A binder for this site has to satisfy exposed backbone polar groups while covering the hydrophobic side chains beside them, on a surface assembled from a helix, strands and loops. The target was a putative Se/S carrier protein-like domain-containing protein from the Terrabacteria group, possibly just one domain of it.

Target sequence: MRAKTLQLLITFSSTVQAMSMETQAHGAGLPGRLIPVPTSITAGCGLAYKAPLDSRAELLALIERADLEPEQVVEMLL

The starting design, a helical minibinder of 75 residues: DEKEYYIRLFKNGYEKDREEFEKDPEKAARFFKLILRFMGFESEEELLKKFKKVFEKKGAEEAFEEFAEILKEFV

This is the structural model for those sequences.
Amino acid sequence: MRAKTLQLLITFSSTVQAMSMETQAHGAGLPGRLIPVPTSITAGCGLAYKAPLDSRAELLALIERADLEPEQVVEMLL
Amino acid sequence: DEKEYYIRLFKNGYEKDREEFEKDPEKAARFFKLILRFMGFESEEELLKKFKKVFEKKGAEEAFEEFAEILKEFV
């Protein structure tokens, strides 16, 4: 059985902020990528930044110094 | 289903940041490219050029509306 792994998901209400998250994270050498949120939803911008859990602290620090405004920071088996 | 979800994501994403997309055709094109990536289409440079051309001639709202319709044809 190939097990899913617990991943960090960071959501945004702003599409431009979600795109900026990916650009800035990659510019800082941090892992992750944008995905559509795992379920179909009619509200919000629908984008999430998916990344390994061990990058949580660095990604949250980036979010703060870049003045990004995430909606949710959750962990999810993916 | 999945196509409708991506089209809705494209349209809602524009509505969430109208002002940012209206002033920056390259940012708008990058978002359109992201949507195409989610749909599994990666070599669509001519389509991106067409999107930017419509954006430049008719503005962001028309480009997003026209290209949301085009996405319906991608299945």
């Amino acid at each position: 059985m190939r097990a899913k792994t617990l991943q960090l998901l960071i959501t945004f209400s702003s599409t431009v902020q979600a795109m900026s998250m990916e650009t800035q994270a990659h510019g800082a050498g941090l892992p992750g990528r944008l995905i559509p949120v795992p379920t179909s939803i009619t509200a919000g911008c629908g984008l999430a930044y998916k990344a390994p859990l061990d990058s949580r602290a660095e990604l949250l620090a980036l979010i703060e110094r870049a003045d990004l405004e995430p909606e949710q920071v959750v962990e999810m088996l993916l | 289903d999945e196509k409708e979800y991506y089209i809705r994501l494209f349209k809602n994403g524009y509505e969430k940041d109208r002002e940012e997309f209206e002033k920056d055709p390259e940012k708008a094109a990058r978002f359109f490219k992201l949507i195409l990536r989610f749909m599994g289409f990666e070599s669509e440079e001519e389509l991106l050029k067409k999107f930017k051309k419509v954006f430049e001639k008719k503005g962001a709202e028309e480009a997003f509306e026209e290209f949301a319709e085009i996405l319906k044809e991608f299945v």

Nothing here was measured: the complexes were predicted, and each effect on binding was inferred from how the modelled interface scored.

In the starting model, the binder's first helix lay across target Pro36 and the stretch from Gly44 to Leu47. The following loop and second helix met the target around Ser14, Thr15 and Val16, while the third helix reached Met19, Glu22 and the strand from Arg33 to Pro36. Each trial was made from the best design so far, the incumbent, and compared with it.

Trial 1 made the substitution D17N. Binder Asp17, in the loop after the first helix, hydrogen-bonded to target Ser14 and to the backbone of Thr15 and Val16. The variant scored below the starting design. Asn17 still touched Val16 but made none of those bonds, and the first helix also lost contacts with target Thr15, Pro36 and Leu47. Backbone NH groups at the start of a helix are good partners for a carboxylate, and a neutral amide was probably a poor replacement.

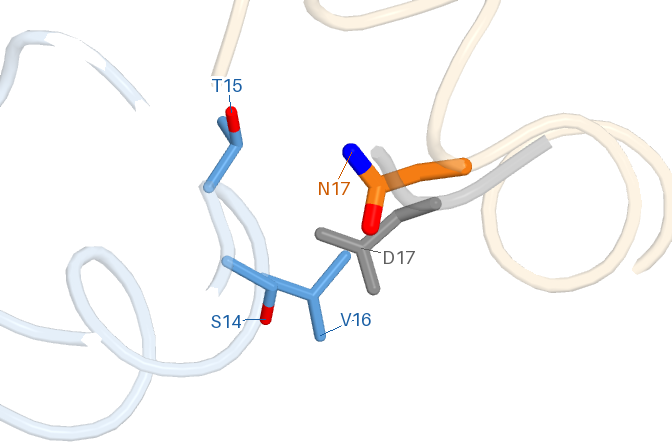
D17N beside target Ser14, Thr15 and Val16, with the old side chain in gray, the new one in orange and target residues in blue. These views use one predicted model apiece and draw its polar contacts as dashes; the discussion ignores those that don't recur across predictions.

Trial 2, D17K/R37H, changed the same aspartate together with Arg37 in the third helix, which formed a salt bridge with target Glu22 and a hydrogen bond to the backbone of target Leu34. This design was predicted to bind far more weakly. It could not be placed reliably on the target, so there were no new contacts to interpret. Charge reversal at position 17 and loss of the arginine were both plausible causes.

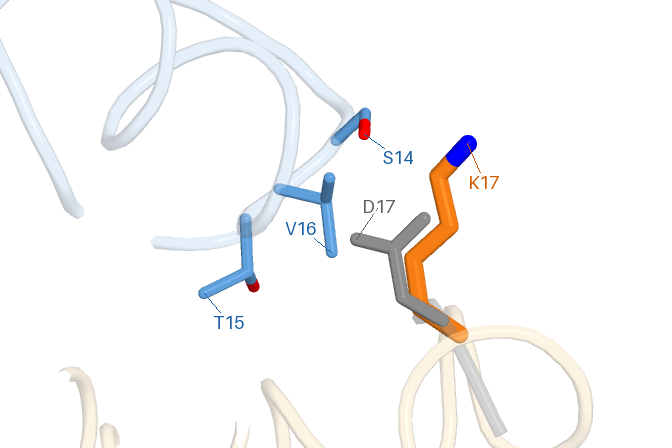
D17K near target Ser14, Thr15 and Val16, with the variant superimposed on the earlier design's pose.

In trial 3, L34F enlarged a third-helix leucine that rested against the target's own Leu34 and Leu47. The modelled interface deteriorated. The phenylalanine kept target Leu34 but exchanged Leu47 for Met19 and Glu22, suggesting that the ring could not fit where the leucine had sat.

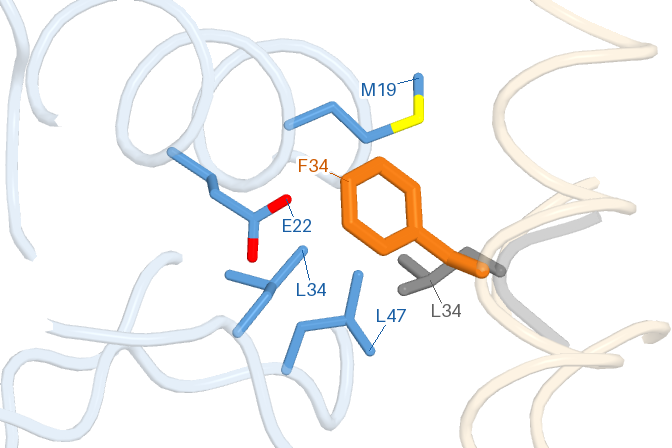
L34F among target Met19, Glu22, Leu34 and Leu47.

Trial 4, D17E, added a methylene to the acid that bonded to target Ser14 and the Thr15 and Val16 backbone. It scored above the starting design and became the incumbent. Glu17 made the same contacts as the aspartate, so the contacts alone did not explain the gain; perhaps the longer side chain allowed better geometry. The first-helix contacts lost with D17N disappeared here too, which pointed to the missing carboxylate as the asparagine's problem.

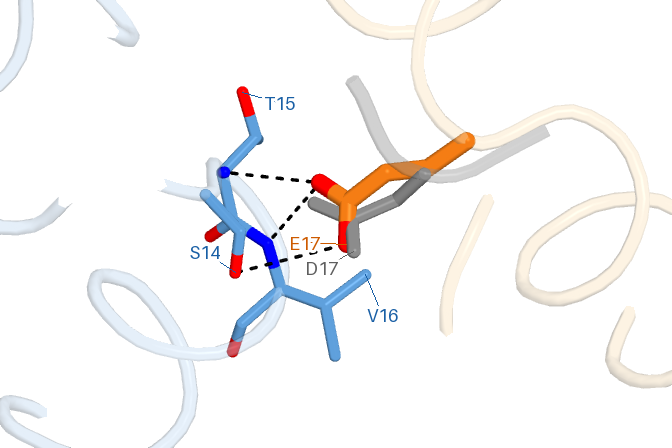
D17E with target Ser14, Thr15 and Val16.

Trial 5 combined E17L/F38V, replacing that hydrogen-bonding glutamate and a third-helix phenylalanine that covered target Leu34, Ile35, Pro36 and Leu47. The pair scored far below the incumbent, and the prediction gave no trustworthy arrangement of the complex. A leucine side chain cannot accept hydrogen bonds and valine has much less reach than phenylalanine, but their effects could not be separated.

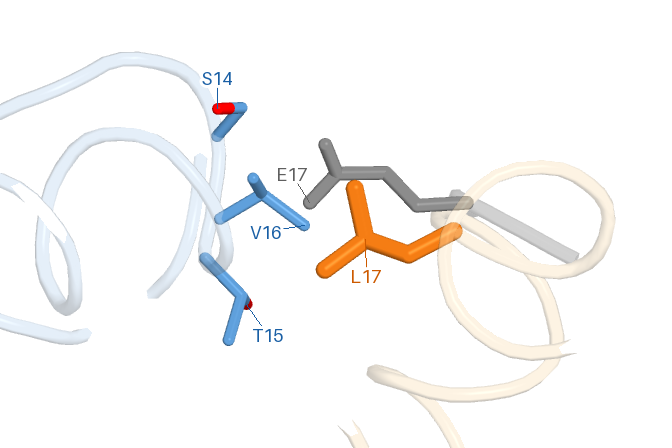
E17L near target Ser14, Thr15 and Val16, with the variant overlaid on the earlier design's pose.

Trial 6 altered the first helix with Y6V/I7V/L9I. Binder Tyr6 lay against target Pro36, Ile7 had no consistent partner on the target, and Leu9 now touched only Gly46. Predicted binding tightened, and all three substitutions were carried forward. Val6 merely grazed Pro36, but Ile9 spanned target Pro36, Gly46 and Leu47, while binder Tyr5 regained Pro36 and a hydrogen bond to the Val37 backbone. Better seating of this helix may have outweighed the loss of a salt bridge between binder Glu42 and target Arg33, although no single substitution could be credited.

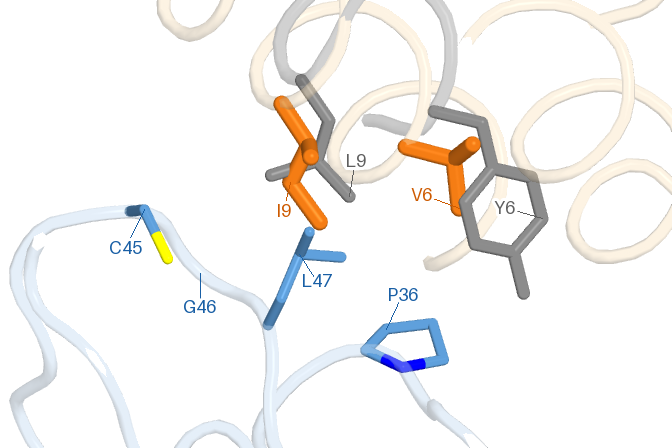
L9I and Y6V with target Pro36, Cys45, Gly46 and Leu47.

With E17A, trial 7 cut the glutamate at target Ser14, Thr15 and Val16 back to a methyl group. The modelled interface deteriorated sharply. Ala17 only brushed Thr15 and Val16, and the first helix rearranged its contacts, gaining a backbone hydrogen bond from Gly13 to target Thr15 but losing Ile9's hold on Leu47. As a lone substitution, this was strong evidence that the glutamate's side chain anchored the modelled complex.

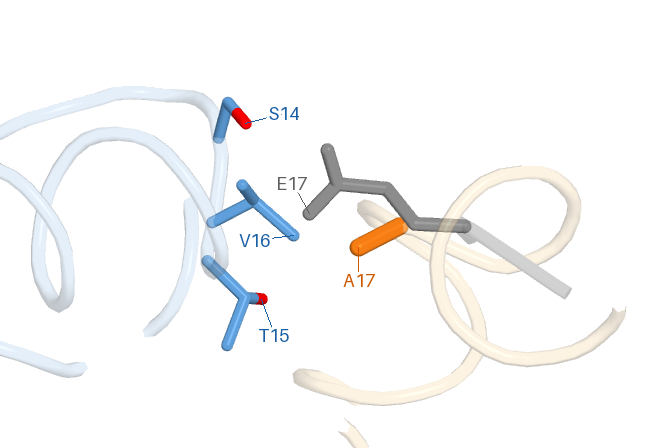
E17A facing target Ser14, Thr15 and Val16.

Trial 8, E20L, replaced a second-helix glutamate that leaned on target Val16. The variant was predicted to bind more weakly. Leu20 still met Val16, and binder Phe21 gained a contact with Thr15, so the contacts offered no clear reason. A hydrophobic partner did not, by itself, make leucine the favored residue.

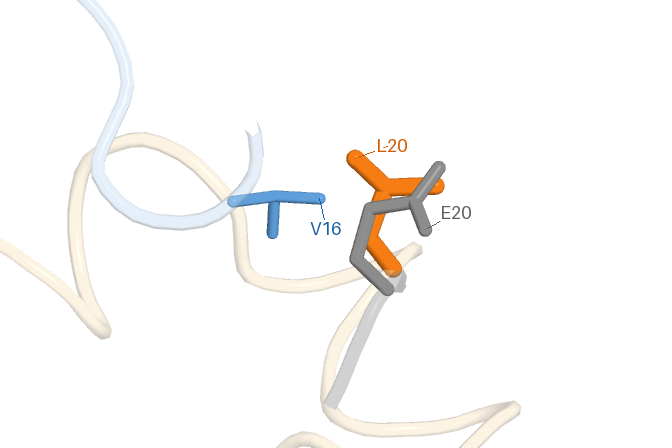
E20L next to target Val16.

Trial 9 exchanged two aromatic residues through Y5R/F38L. Binder Tyr5 touched target Pro36 and bonded to the Val37 backbone, while Phe38 covered target Leu34 to Pro36 and Leu47. The modelled interface improved, making this the new incumbent. Arg5 kept the backbone bond and reached Thr39, Leu38 contacted only Pro36, and binder Glu2 also settled against that proline. Binder Leu34 lost target Leu47. Arginine is well suited to bonding with an exposed carbonyl, which may have helped, but the thinner hydrophobic packing made the gain hard to explain, and neither substitution was tried alone.

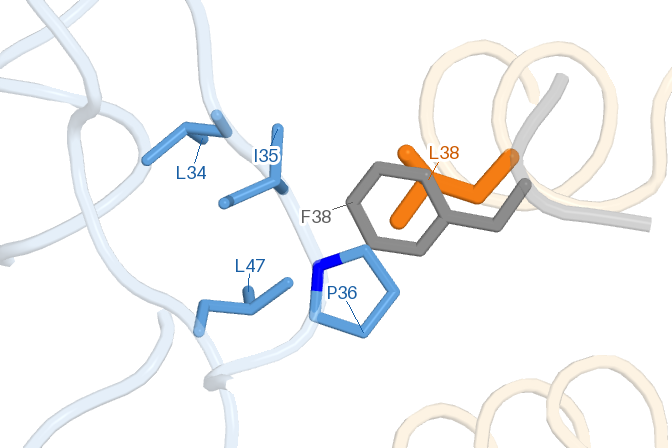
F38L with target Leu34, Ile35, Pro36 and Leu47.

In trial 10, Y14F/K16R changed two first-helix residues: Tyr14 made no sustained target contact, and Lys16 just skimmed target Gly44. The variant scored about level with the incumbent, which stayed. Phe14 remained out of contact, while Arg16 hydrogen-bonded to the Gly44 backbone. Such a bond may do little more than repay the cost of displacing water.

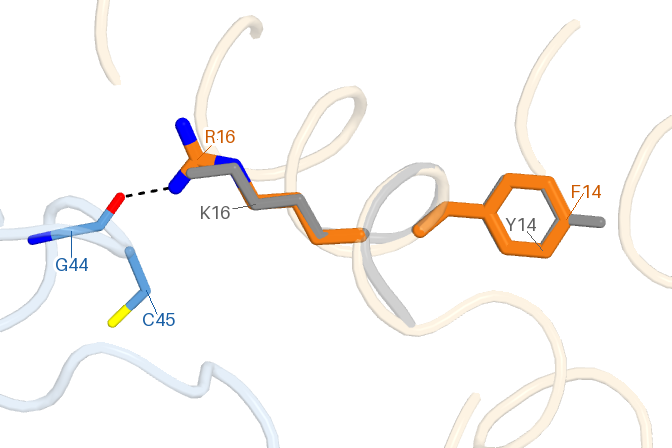
K16R and Y14F, shown with target Gly44 and Cys45.

Trial 11, K16R/K23R, paired the same substitution near target Gly44 with one at a second-helix lysine that had no regular target partner. Predicted binding was essentially unchanged, and the pair was not kept. Arg16 again bonded to the Gly44 backbone, Arg23 found no partner, and binder Glu2 slipped off Pro36 without an evident net cost.

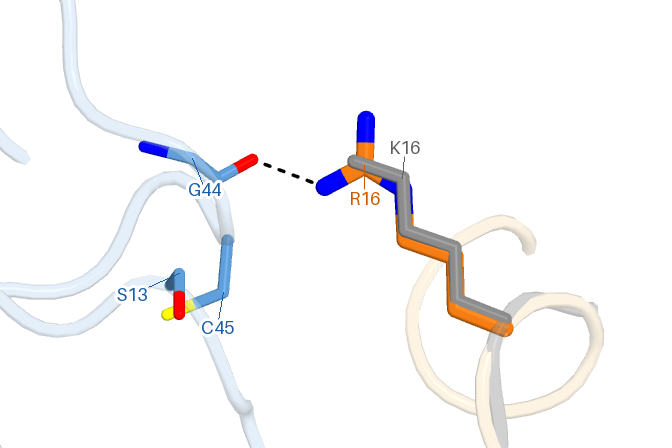
K16R near target Ser13, Gly44 and Cys45.

Trial 12 introduced S43G at a binder loop residue that did not engage the target. The modelled interface was neither better nor worse to any clear degree, so the serine stayed. Gly43 was equally uninvolved, and any added loop flexibility seemed to matter little.

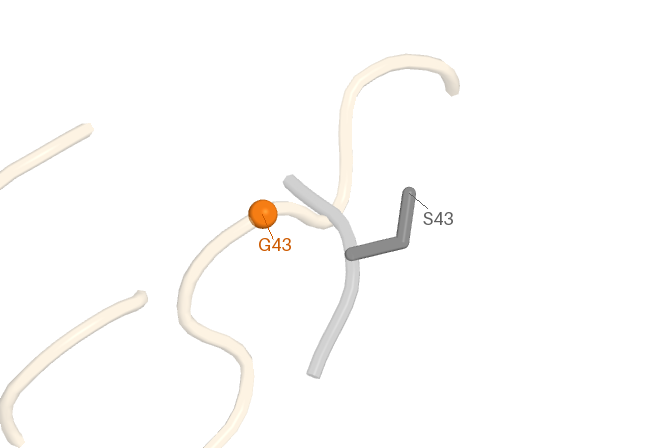
S43G, with no target residue near enough to be drawn.

Trial 13 was E17D/L38M. Binder Glu17 bonded to target Ser14 and the Thr15 and Val16 backbone, and Leu38 sat on Pro36. The variant fell far below the incumbent. Asp17 retained the backbone bonds but lost Ser14; Met38 reached Ile35 and Leu47 as well as Pro36, and binder Glu2 left that proline. A penalty for the shorter acid would agree with trial 4, though the methionine could have contributed despite its broader contacts.

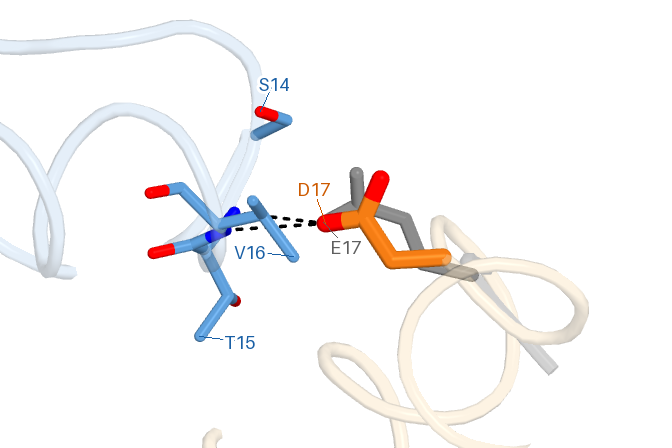
E17D alongside target Ser14, Thr15 and Val16.

In trial 14, K16R/I70V altered the lysine that grazed target Gly44 and a fifth-helix isoleucine outside the interface. The design scored much the same as the incumbent and did not replace it. Val70 stayed clear of the target, and Arg16 formed its Gly44 backbone bond once more. That bond was thus reproducible, yet brought no predicted benefit with any of its companion substitutions.

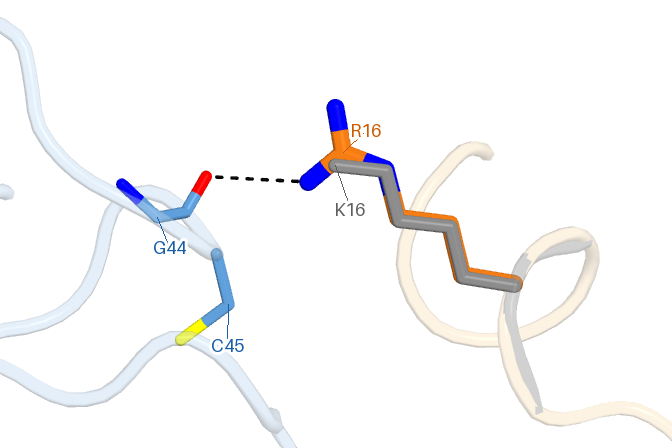
K16R beside target Gly44 and Cys45.

Trial 15 made I9V/E17D/R30V. Binder Ile9 contacted target Pro36, Gly46 and Leu47, Glu17 held the Ser14 to Val16 segment, and Arg30 in the third helix lightly touched Met19. Much weaker binding was predicted. Val30 packed against Met19, but Val9 lost Pro36, as did binder Glu2, and Arg5 lost its bond to Val37. Asp17 kept all the glutamate's hydrogen-bond partners and engaged Thr15 further, so missing bonds there could not be blamed. A loosened first helix, or the cost of drawing a shorter acid into place, might have been responsible.

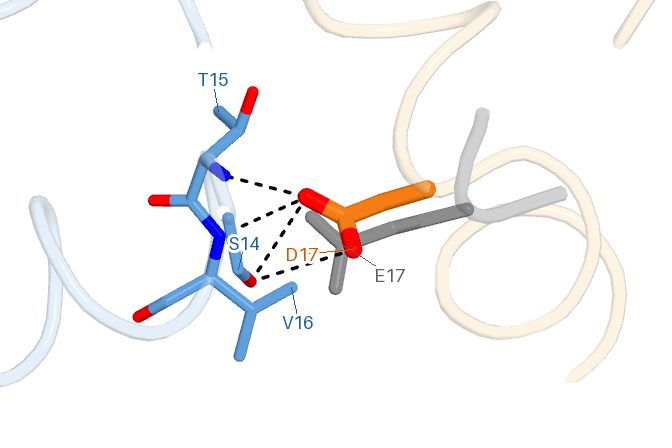
E17D set against target Ser14, Thr15 and Val16.

Trial 16, E2I/K27Y/L34V, changed binder residues that rested on target Pro36, Val16 and Leu34, respectively. It scored below the incumbent. Ile2 hardly reached Pro36, Tyr27 bonded to the Val16 backbone, and both Tyr27 and Val34 added Met19 to their contacts. Meanwhile binder Glu17 lost Ser14 and Arg5 lost Thr39. The new third-helix packing may have shifted the binder at the expense of interactions elsewhere.

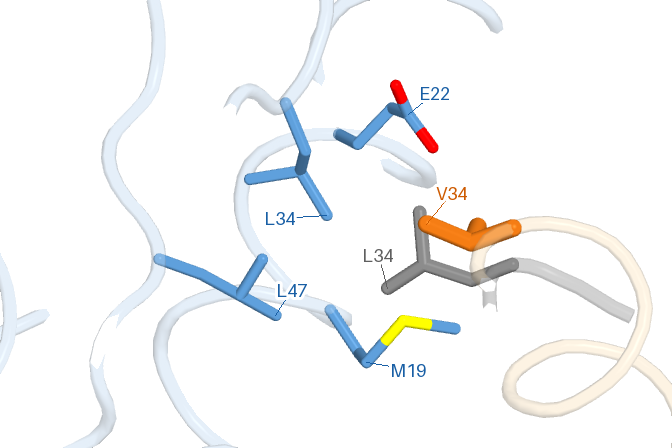
L34V among target Met19, Glu22, Leu34 and Leu47.

Trial 17 introduced R5S/F21I. Binder Arg5 bonded to the target's Val37 backbone and touched Thr39, while Phe21 in the second helix covered Val16 and Met19. The modelled interface deteriorated greatly. Ser5 made no lasting contact and Ile21 only skimmed Val16; binder Glu17 also traded its Ser14 bond for one to Thr15, and Lys27 left Val16. Both replacements were probably too short to reach their predecessors' partners, though their shares of the loss were unknown.

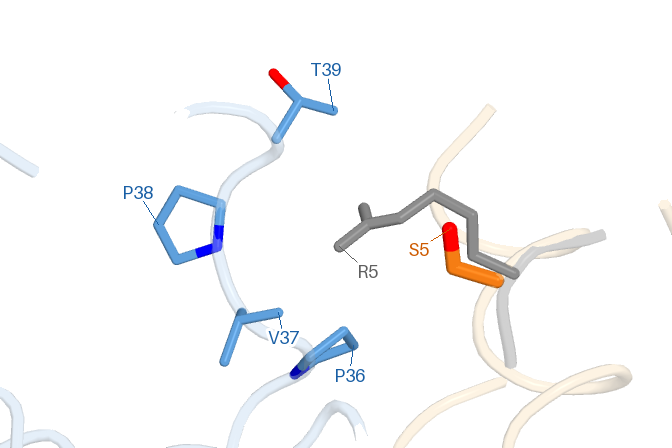
R5S with target Pro36, Val37, Pro38 and Thr39.

The best design overall was the incumbent from trial 9. It carried Y5R/Y6V/I7V/L9I/D17E/F38L, scored far above the starting design, and had a confidently predicted interface.

Final sequence: DEKERVVRIFKNGYEKEREEFEKDPEKAARFFKLILRLMGFESEEELLKKFKKVFEKKGAEEAFEEFAEILKEFV

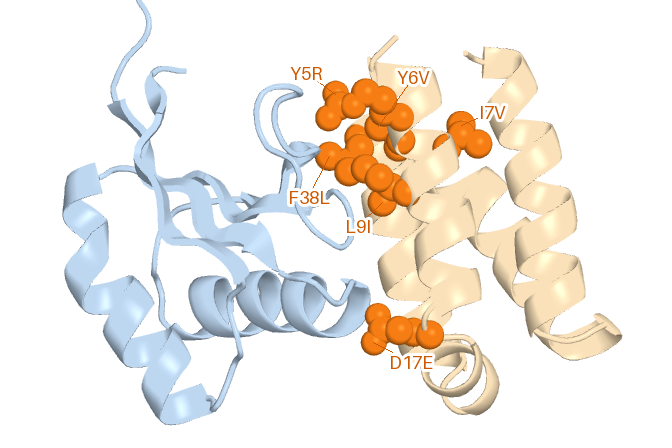
The whole final complex, with the target in pale blue, the binder in pale orange and the side chains that differ from the start as orange spheres.

Against this target, the predictions most clearly favored a carboxylate at binder position 17, facing target Ser14 and the backbone of Thr15 and Val16. Glutamate was preferred to aspartate, and every design with a neutral or positive residue there scored lower. Around target Pro36 and its neighboring loops, they favored a combination of a long hydrogen-bond donor at binder position 5, isoleucine at 9 and leucine at 38, with Glu2 alongside, although the substitutions in this region were only tested in groups.

The favored interface also covered target Thr15, Val16 and Met19 with the aromatic rings of binder Phe21 and Phe31, flanked by Glu20 and Lys27. It placed binder Leu34 against target Leu34, and binder Arg37 against Glu22 and the strand backbone. Phe31 was never varied, and Phe21, Lys27 and Arg37 never alone, so their roles rested mainly on modelled contacts. The predictions argued against phenylalanine at 34, leucine at 20, and shortening positions 5 and 21 together. Extra contacts were no guarantee of tighter predicted binding: the bond to target Gly44 brought no evident gain, and every variant that lost the bond from position 17 to target Ser14 scored below its incumbent.